Student: How does a binder grip a site where greasy valines, isoleucines and phenylalanines lie beside charged arginines and backbone groups able to hydrogen-bond?

Tutor: It has to cover nonpolar surface without leaving buried polar groups unpartnered. Here the site belongs to a bacterial DDE-type integrase/transposase/recombinase, and the design is a 71-residue minibinder. All structures and effects come from computation, not experiment.

Student: The target sequence is MNDNLLHQQFDAEEPFTVLHTDITQVRLLDHSWGYISAIIDEASREVITVIVRNSANKEQLHLTLDDLAKKLPTGVTPIVHSDQGWQYQTREYQSRVHAMGIIPSMSRKGNCHDNAPMESFF

The starting binder is MEELVREVHEIIDEIPDDGDEQMKRDKRRLKKIVLRVAKMPRARTRLRIIKMALQLDGKLAVEALVQLYTQ

Folding the sequences together gives this model.
Amino acid sequence: MNDNLLHQQFDAEEPFTVLHTDITQVRLLDHSWGYISAIIDEASREVITVIVRNSANKEQLHLTLDDLAKKLPTGVTPIVHSDQGWQYQTREYQSRVHAMGIIPSMSRKGNCHDNAPMESFF
Amino acid sequence: MEELVREVHEIIDEIPDDGDEQMKRDKRRLKKIVLRVAKMPRARTRLRIIKMALQLDGKLAVEALVQLYTQ
Repeated sequence: MNDNLLHQQFDAEEPFTVLHTDITQVRLLDHSWGYISAIIDEASREVITVIVRNSANKEQLHLTLDDLAKKLPTGVTPIVHSDQGWQYQTREYQSRVHAMGIIPSMSRKGNCHDNAPMESFF
Repeated sequence: MEELVREVHEIIDEIPDDGDEQMKRDKRRLKKIVLRVAKMPRARTRLRIIKMALQLDGKLAVEALVQLYTQ
């Protein structure tokens, strides 16, 4: 029952209606961290952007959203769904997505089912 | 699928590696990883992520993706 409950809540039939975003980290050979930030369109399954940086900081966040902004059609107000990552809880993220006409949505704490499509792509 | 794999392999080949033996090794590893990813669930989405990361971030994407899929 629980596995597909949120998929019923994401009734996106058109591109740029629901987008999924996540950041994953990986340890590099020089012992630094690499961070891969991605946005995927639920309806079309298209990868909208992927930004790789050594830091999951405000710069990576802005680069990811800048690339999204270039690709958004005029007049759309997509929902962007993320997990509870600290990056998505910042005032900078929240302010930026609202200024872009985006509706932020987050998974409940500890609920991997809310962001399942995104997690399976890493 | 064979076409997407070929596209990603070509992009990897175009990433500069002159004088960088580690990058040459990482590019060879990534090409093998791409073949393995082509057999995974959601292969097209995974390969599109790899493709876009490589196109936008070049050498750093190679390094990060190799480690991501090597564990």

The first candidate is p.Arg42Asn/p.Leu60Met. Binder Arg42 hydrogen-bonds to target Ser120 and touches Phe121 near the like-charged Arg45, while binder Leu60 rests on target Val52, Arg53 and Asn54. What happens?

Tutor: Predicted binding is weaker. Met60 keeps the same partners, but Asn42 retains only Phe121, and binder Gln22 leaves target Leu29. The lost hydrogen bond may matter, though either swap could be responsible.

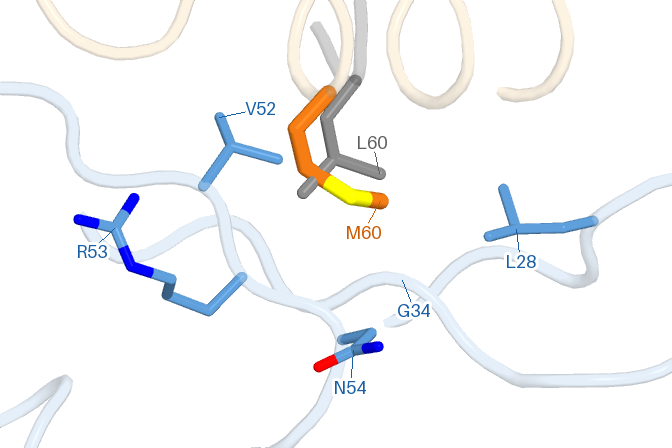
Binder p.Leu60Met by target Val52, Arg53 and Asn54, with the old side chain gray, the new orange and target residues blue. In every panel, a dashed line is a polar contact in that particular model; the discussion ignores those that don't recur across predictions.

Student: What about p.Arg48Thr/p.Asp57Lys? Binder Arg48 touches target Val47; Asp57 hydrogen-bonds to the target's Val52 backbone and forms a salt bridge with Arg53.

Tutor: Predicted binding is much weaker, with no reliable docking. Reversing the charge beside Arg53 may contribute, as may shortening residue 48.

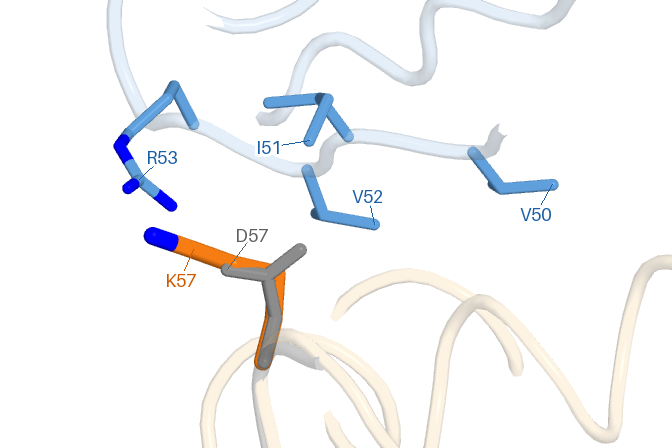
Binder p.Asp57Lys, overlaid on the earlier pose, near target Val52 and Arg53.

Student: And p.Arg48Gln/p.Leu65Phe? Arg48 lies against target Val47, and Leu65, in binder helix 4, grazes target Ile36.

Tutor: This is predicted to boost binding and becomes the working design. Gln48 keeps Val47, while Phe65 settles against Ile36. Better nonpolar coverage or less positive charge near target Arg45 could explain it.

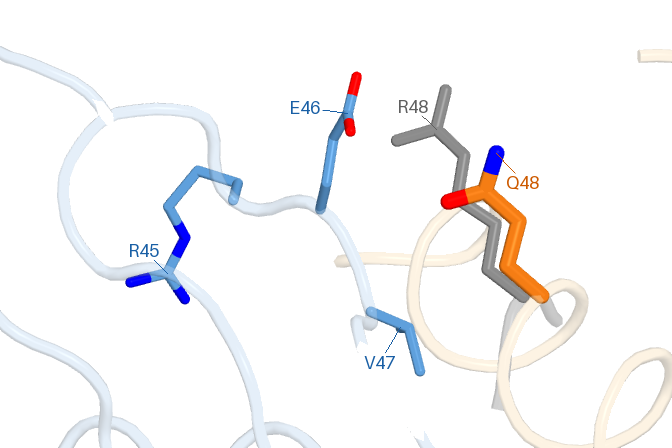
Binder p.Arg48Gln beside target Arg45, Glu46 and Val47.

Student: Next is p.Met52Gln/p.Gln67Asp. Binder Met52 spans target residues Val47 to Val50, and Gln67 touches target Leu28 and Leu29.

Tutor: The pair is expected to hurt badly, and no dependable pose emerges. Both swaps bring more polarity to greasy surface, which probably makes shedding water costly.

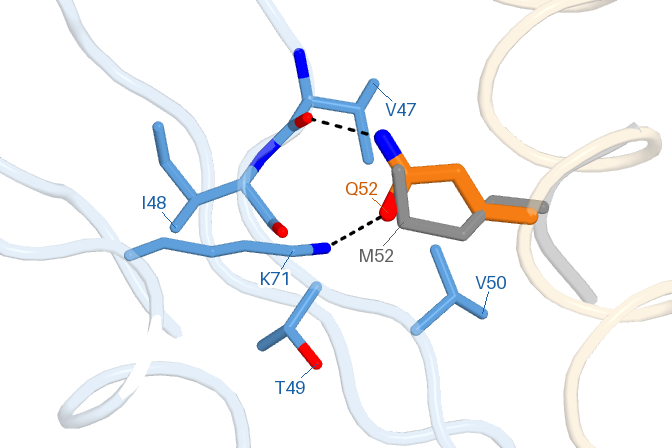
Binder p.Met52Gln near target Val47, Ile48, Thr49 and Val50.

Student: How does p.Ile11Ala/p.Leu56Asp fare? Binder Ile11 has no lasting target contact; Leu56, in helix 3, skims target Val50, Ile51 and Asp67.

Tutor: Predicted binding is improved, making this the working design. Asp56 touches Ile51, hydrogen-bonds to the Val52 backbone and pairs with Arg53, while binder Asp57 gives up its own bond to Val52. Position 56 may be better placed to engage this strand, although Ala11, still out of contact, could act indirectly.

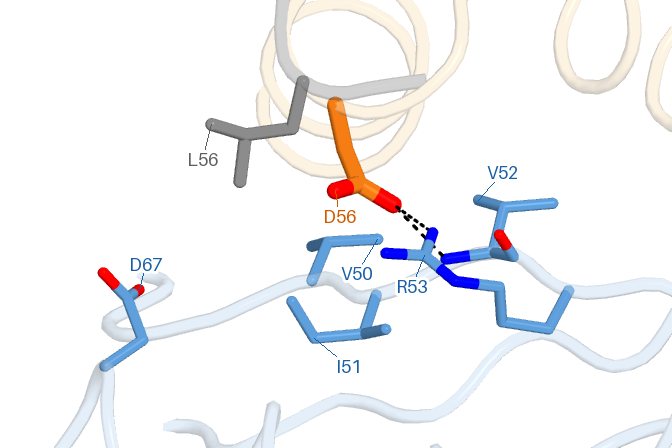
Binder p.Leu56Asp by target Ile51, Val52 and Arg53.

Student: Consider p.Ala53Val/p.Leu60Pro. Binder Ala53 now only brushes target Val50 and Val52; Leu60 covers Val52, Arg53 and Asn54.

Tutor: Predicted binding is sharply reduced, leaving the placement uncertain. Proline may distort helix 4, or valine may crowd the strand.

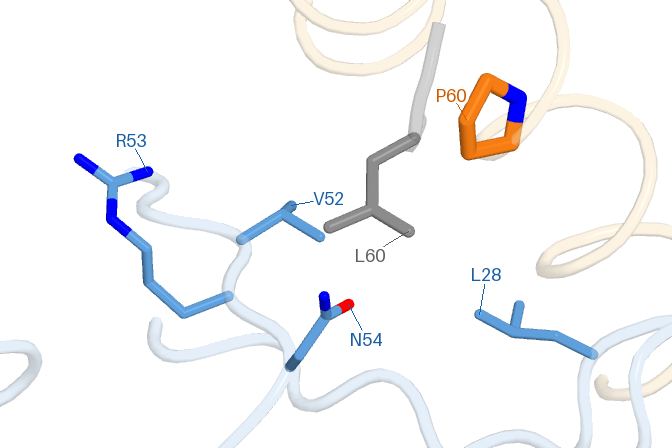
Binder p.Leu60Pro near target Val52, Arg53 and Asn54.

Student: What of p.Leu60Glu/p.Phe65Leu, replacing that same leucine and the binder ring on target Ile36?

Tutor: It is predicted to diminish binding greatly, without a convincing pose. The starting binder docks with Leu65, so suspicion falls more on putting a charge against target Val52, though the swaps are not separated.

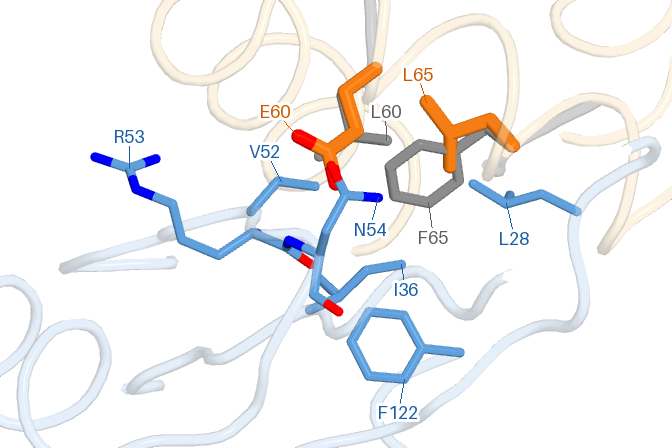
Binder p.Leu60Glu/p.Phe65Leu, overlaid on the earlier pose, near target Ile36, Val52 and Arg53.

Student: And p.Ile49Val/p.Leu60Tyr? Binder Ile49 sits on target Val47, Val50 and Phe122, and Leu60 on Val52 through Asn54.

Tutor: Predicted binding is far weaker. Val49 trades Phe122 for Phe121, while Tyr60 adds target Leu28, Gly34 and a hydrogen bond to the Trp33 backbone. These contacts do not readily explain the loss.

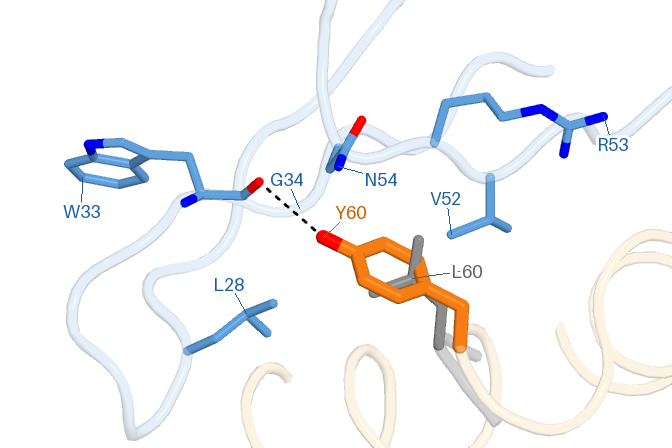
Binder p.Leu60Tyr among target Leu28, Trp33, Gly34 and Val52.

Student: Then comes p.Arg42Gln/p.Glu63Ile. In the working design, Arg42 just brushes target Ser120, and Glu63 hardly reaches target Leu28.

Tutor: Predicted binding is essentially unchanged, so neither swap is kept. Gln42 meets Phe121 and Ile63 meets Leu28, perhaps too peripherally to matter.

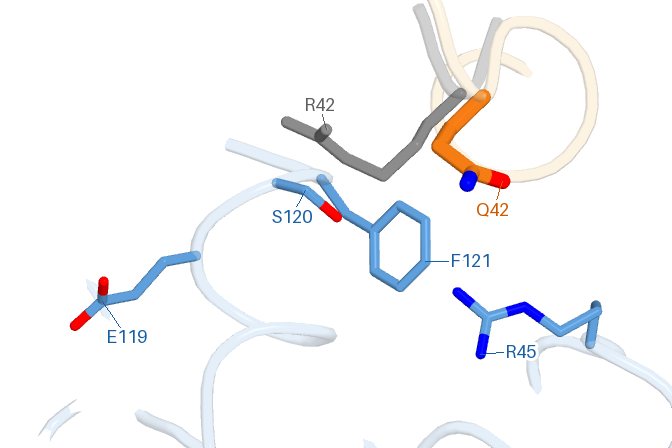
Binder p.Arg42Gln near target Ser120 and Phe121.

Student: What about p.Asp57Lys/p.Tyr69Phe? Binder Asp57 now skims target Val52 and Arg53, and Tyr69 grazes target Phe122.

Tutor: Predicted binding stays about level. Lys57 lies against Val52 and Arg53 despite the like charge; Phe69 makes no persistent contact. Lysine may be tolerable here because binder Asp56 now partners Arg53.

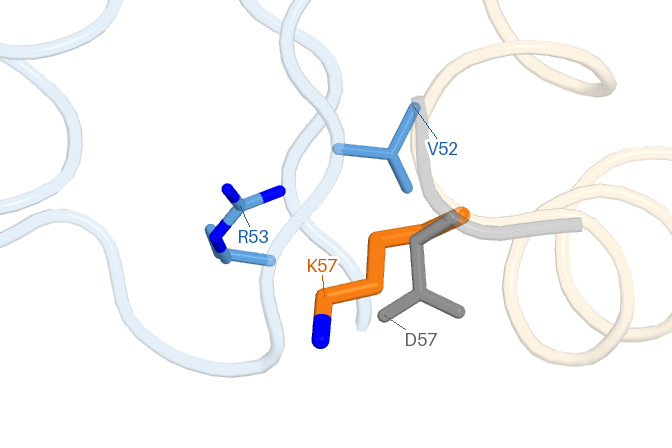
Binder p.Asp57Lys beside target Val52 and Arg53.

Student: And p.Arg29Glu/p.Asp56Asn? Binder Arg29 has no regular target partner, while Asp56 engages target Ile51, the Val52 backbone and Arg53.

Tutor: It is expected neither to help nor to hurt. Glu29 stays out of contact. Asn56 loses the salt bridge but keeps Ile51 and the backbone hydrogen bond, suggesting that the charge is dispensable.

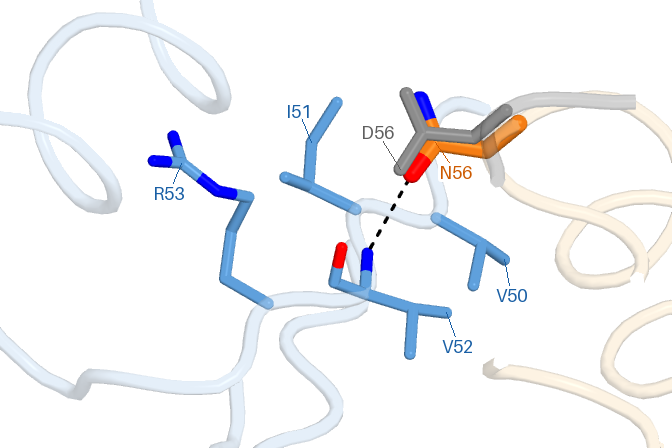
Binder p.Asp56Asn by target Ile51, Val52 and Arg53.

Student: How about p.Arg42Glu/p.Tyr69His, at the binder positions that brush target Ser120 and Phe122?

Tutor: Predicted binding is much the same. Glu42 gains target Phe121 and a salt bridge to Arg45, His69 has no stable partner, and binder Ile49 loses target Val50. Water may weaken the new charge pair, or the changes may cancel.

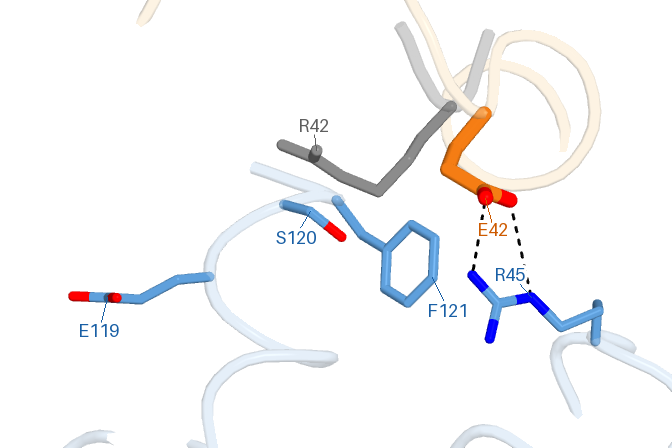
Binder p.Arg42Glu near target Arg45 and Phe121.

Student: Take p.Arg42Lys/p.Arg46Lys. Binder Arg42 skims target Ser120, and Arg46 hydrogen-bonds to the target's Phe122 backbone.

Tutor: Again, predicted binding holds steady. Lys42 sits near target Arg45, and Lys46 bonds to the Ser120 backbone instead, plausibly an even exchange.

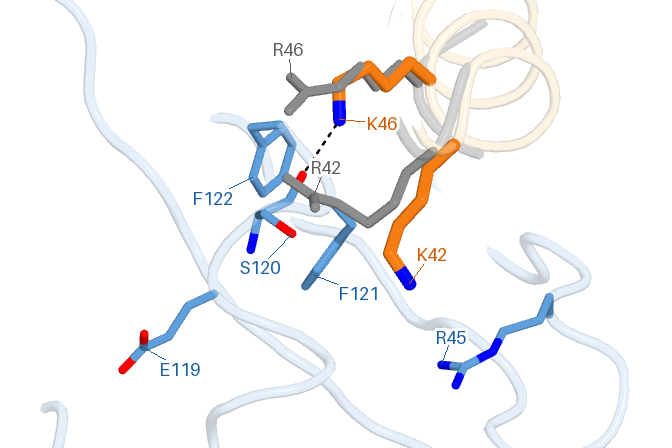
Binder p.Arg42Lys/p.Arg46Lys near target Arg45, Ser120 and Phe122.

Student: What does p.Ala64Gly/p.Gln67Asp do? Binder Ala64 lightly touches target Val26 and Leu28, and Gln67 rests on Leu29.

Tutor: It is expected to hurt. Gly64 remains marginal, while Asp67 moves to target Arg27 and bonds to its backbone. Binder Arg42 and Glu63 gain hydrogen bonds too, but glycine may loosen helix 4, or leaving Leu29 may cost more.

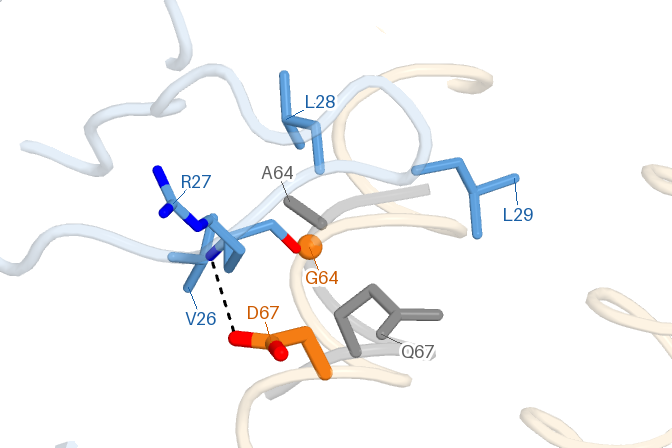
Binder p.Ala64Gly/p.Gln67Asp near target Val26, Arg27, Leu28 and Leu29.

Student: And p.Asp57Arg/p.Ala64Leu? Asp57 has only faint contact with target Val52 and Arg53, as Ala64 does with Val26 and Leu28.

Tutor: Predicted binding hardly moves. Leu64 reaches target Val26, Leu28, Gly34, Ile36 and Val52, while Arg57 lies against Arg53. Repulsion might offset the extra packing, although Lys57 is tolerated in this background.

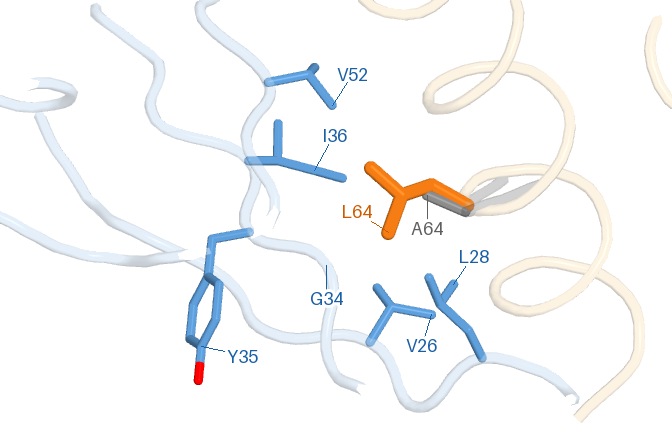
Binder p.Ala64Leu among target Val26, Leu28, Ile36 and Val52.

Student: What about p.Arg46Met/p.Leu68Met? Binder Arg46 bonds to the target's Phe122 backbone, and Leu68 touches target Val26 and Phe122.

Tutor: Predicted binding is comparable. Met46 replaces the hydrogen bond with packing against Phe121 and Phe122, while Met68 keeps only Val26. Gains and losses may balance.

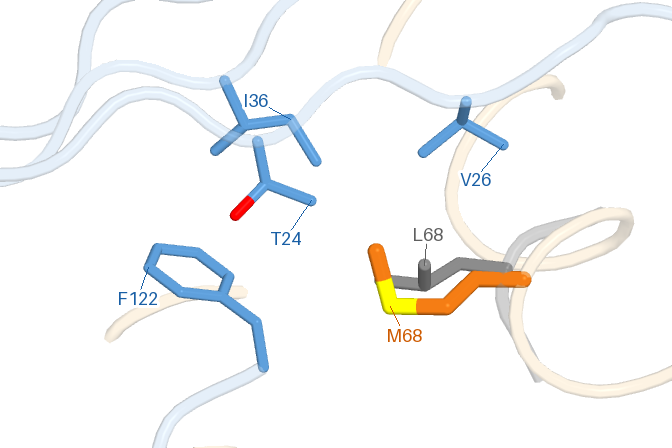
Binder p.Leu68Met near target Val26 and Phe122.

Student: And p.Met52Trp/p.Asp56Trp? Binder Met52 covers target Val47, Thr49 and Val50; Asp56 engages Ile51, Val52 and Arg53.

Tutor: Predicted binding is greatly reduced. Trp52 exchanges Thr49 for target Lys71, and Trp56 keeps the backbone bond but loses the salt bridge. Since Asn56 manages without that bridge, excess bulk at one or both positions seems likelier.

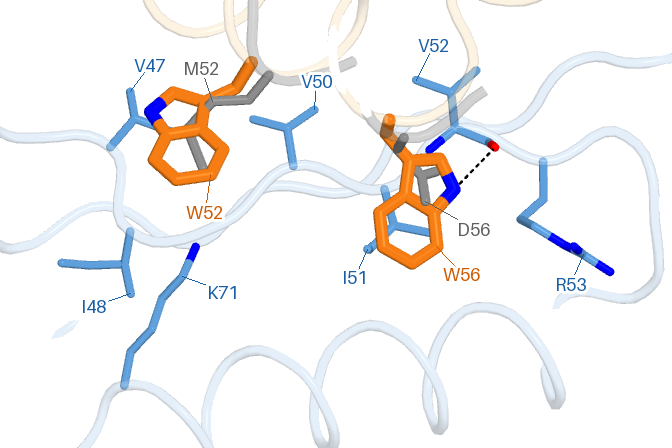
Binder p.Met52Trp/p.Asp56Trp near target Val50, Val52, Arg53 and Lys71.

Student: Which design comes out best overall?

Tutor: The one carrying p.Ile11Ala/p.Arg48Gln/p.Leu56Asp/p.Leu65Phe. Its interface is confidently modelled, and its predicted binding is far stronger than the starting binder's.

Its sequence is MEELVREVHEAIDEIPDDGDEQMKRDKRRLKKIVLRVAKMPRARTRLQIIKMALQDDGKLAVEAFVQLYTQ

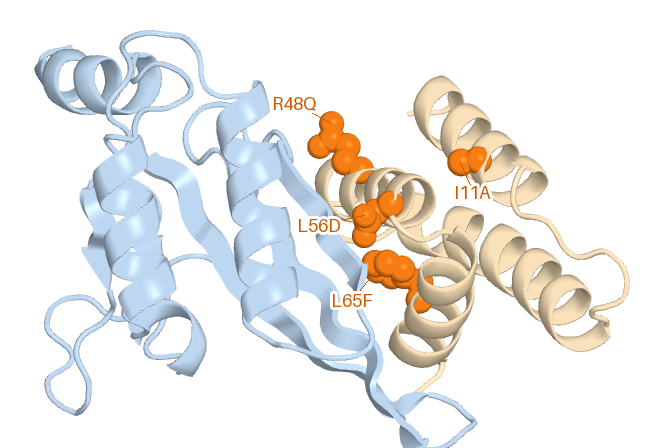
The final complex, target pale blue and binder pale orange, with side chains that differ from the start as orange spheres.

Student: So what does this target want?

Tutor: The predictions favor nonpolar coverage with a polar anchor, though paired swaps leave individual credit uncertain. On binder helix 3, Ile49 and Met52 cover target Val47 and Val50, with Gln48 alongside. Position 56 suits a compact polar residue, aspartate or asparagine, at the target's Val52 backbone. On helix 4, they favor Leu60 on target Val52, Phe65 on Ile36, Gln67 on Leu29, and leucine or methionine at 68 on Val26.

Binder positions 42, 46 and 69 appear permissive, as does 57 once Asp56 is present. The predictions argue against replacing Met52 or Leu60, against aspartate at 67, and against tryptophans at both 52 and 56. Extra contacts alone do not ensure stronger predicted binding.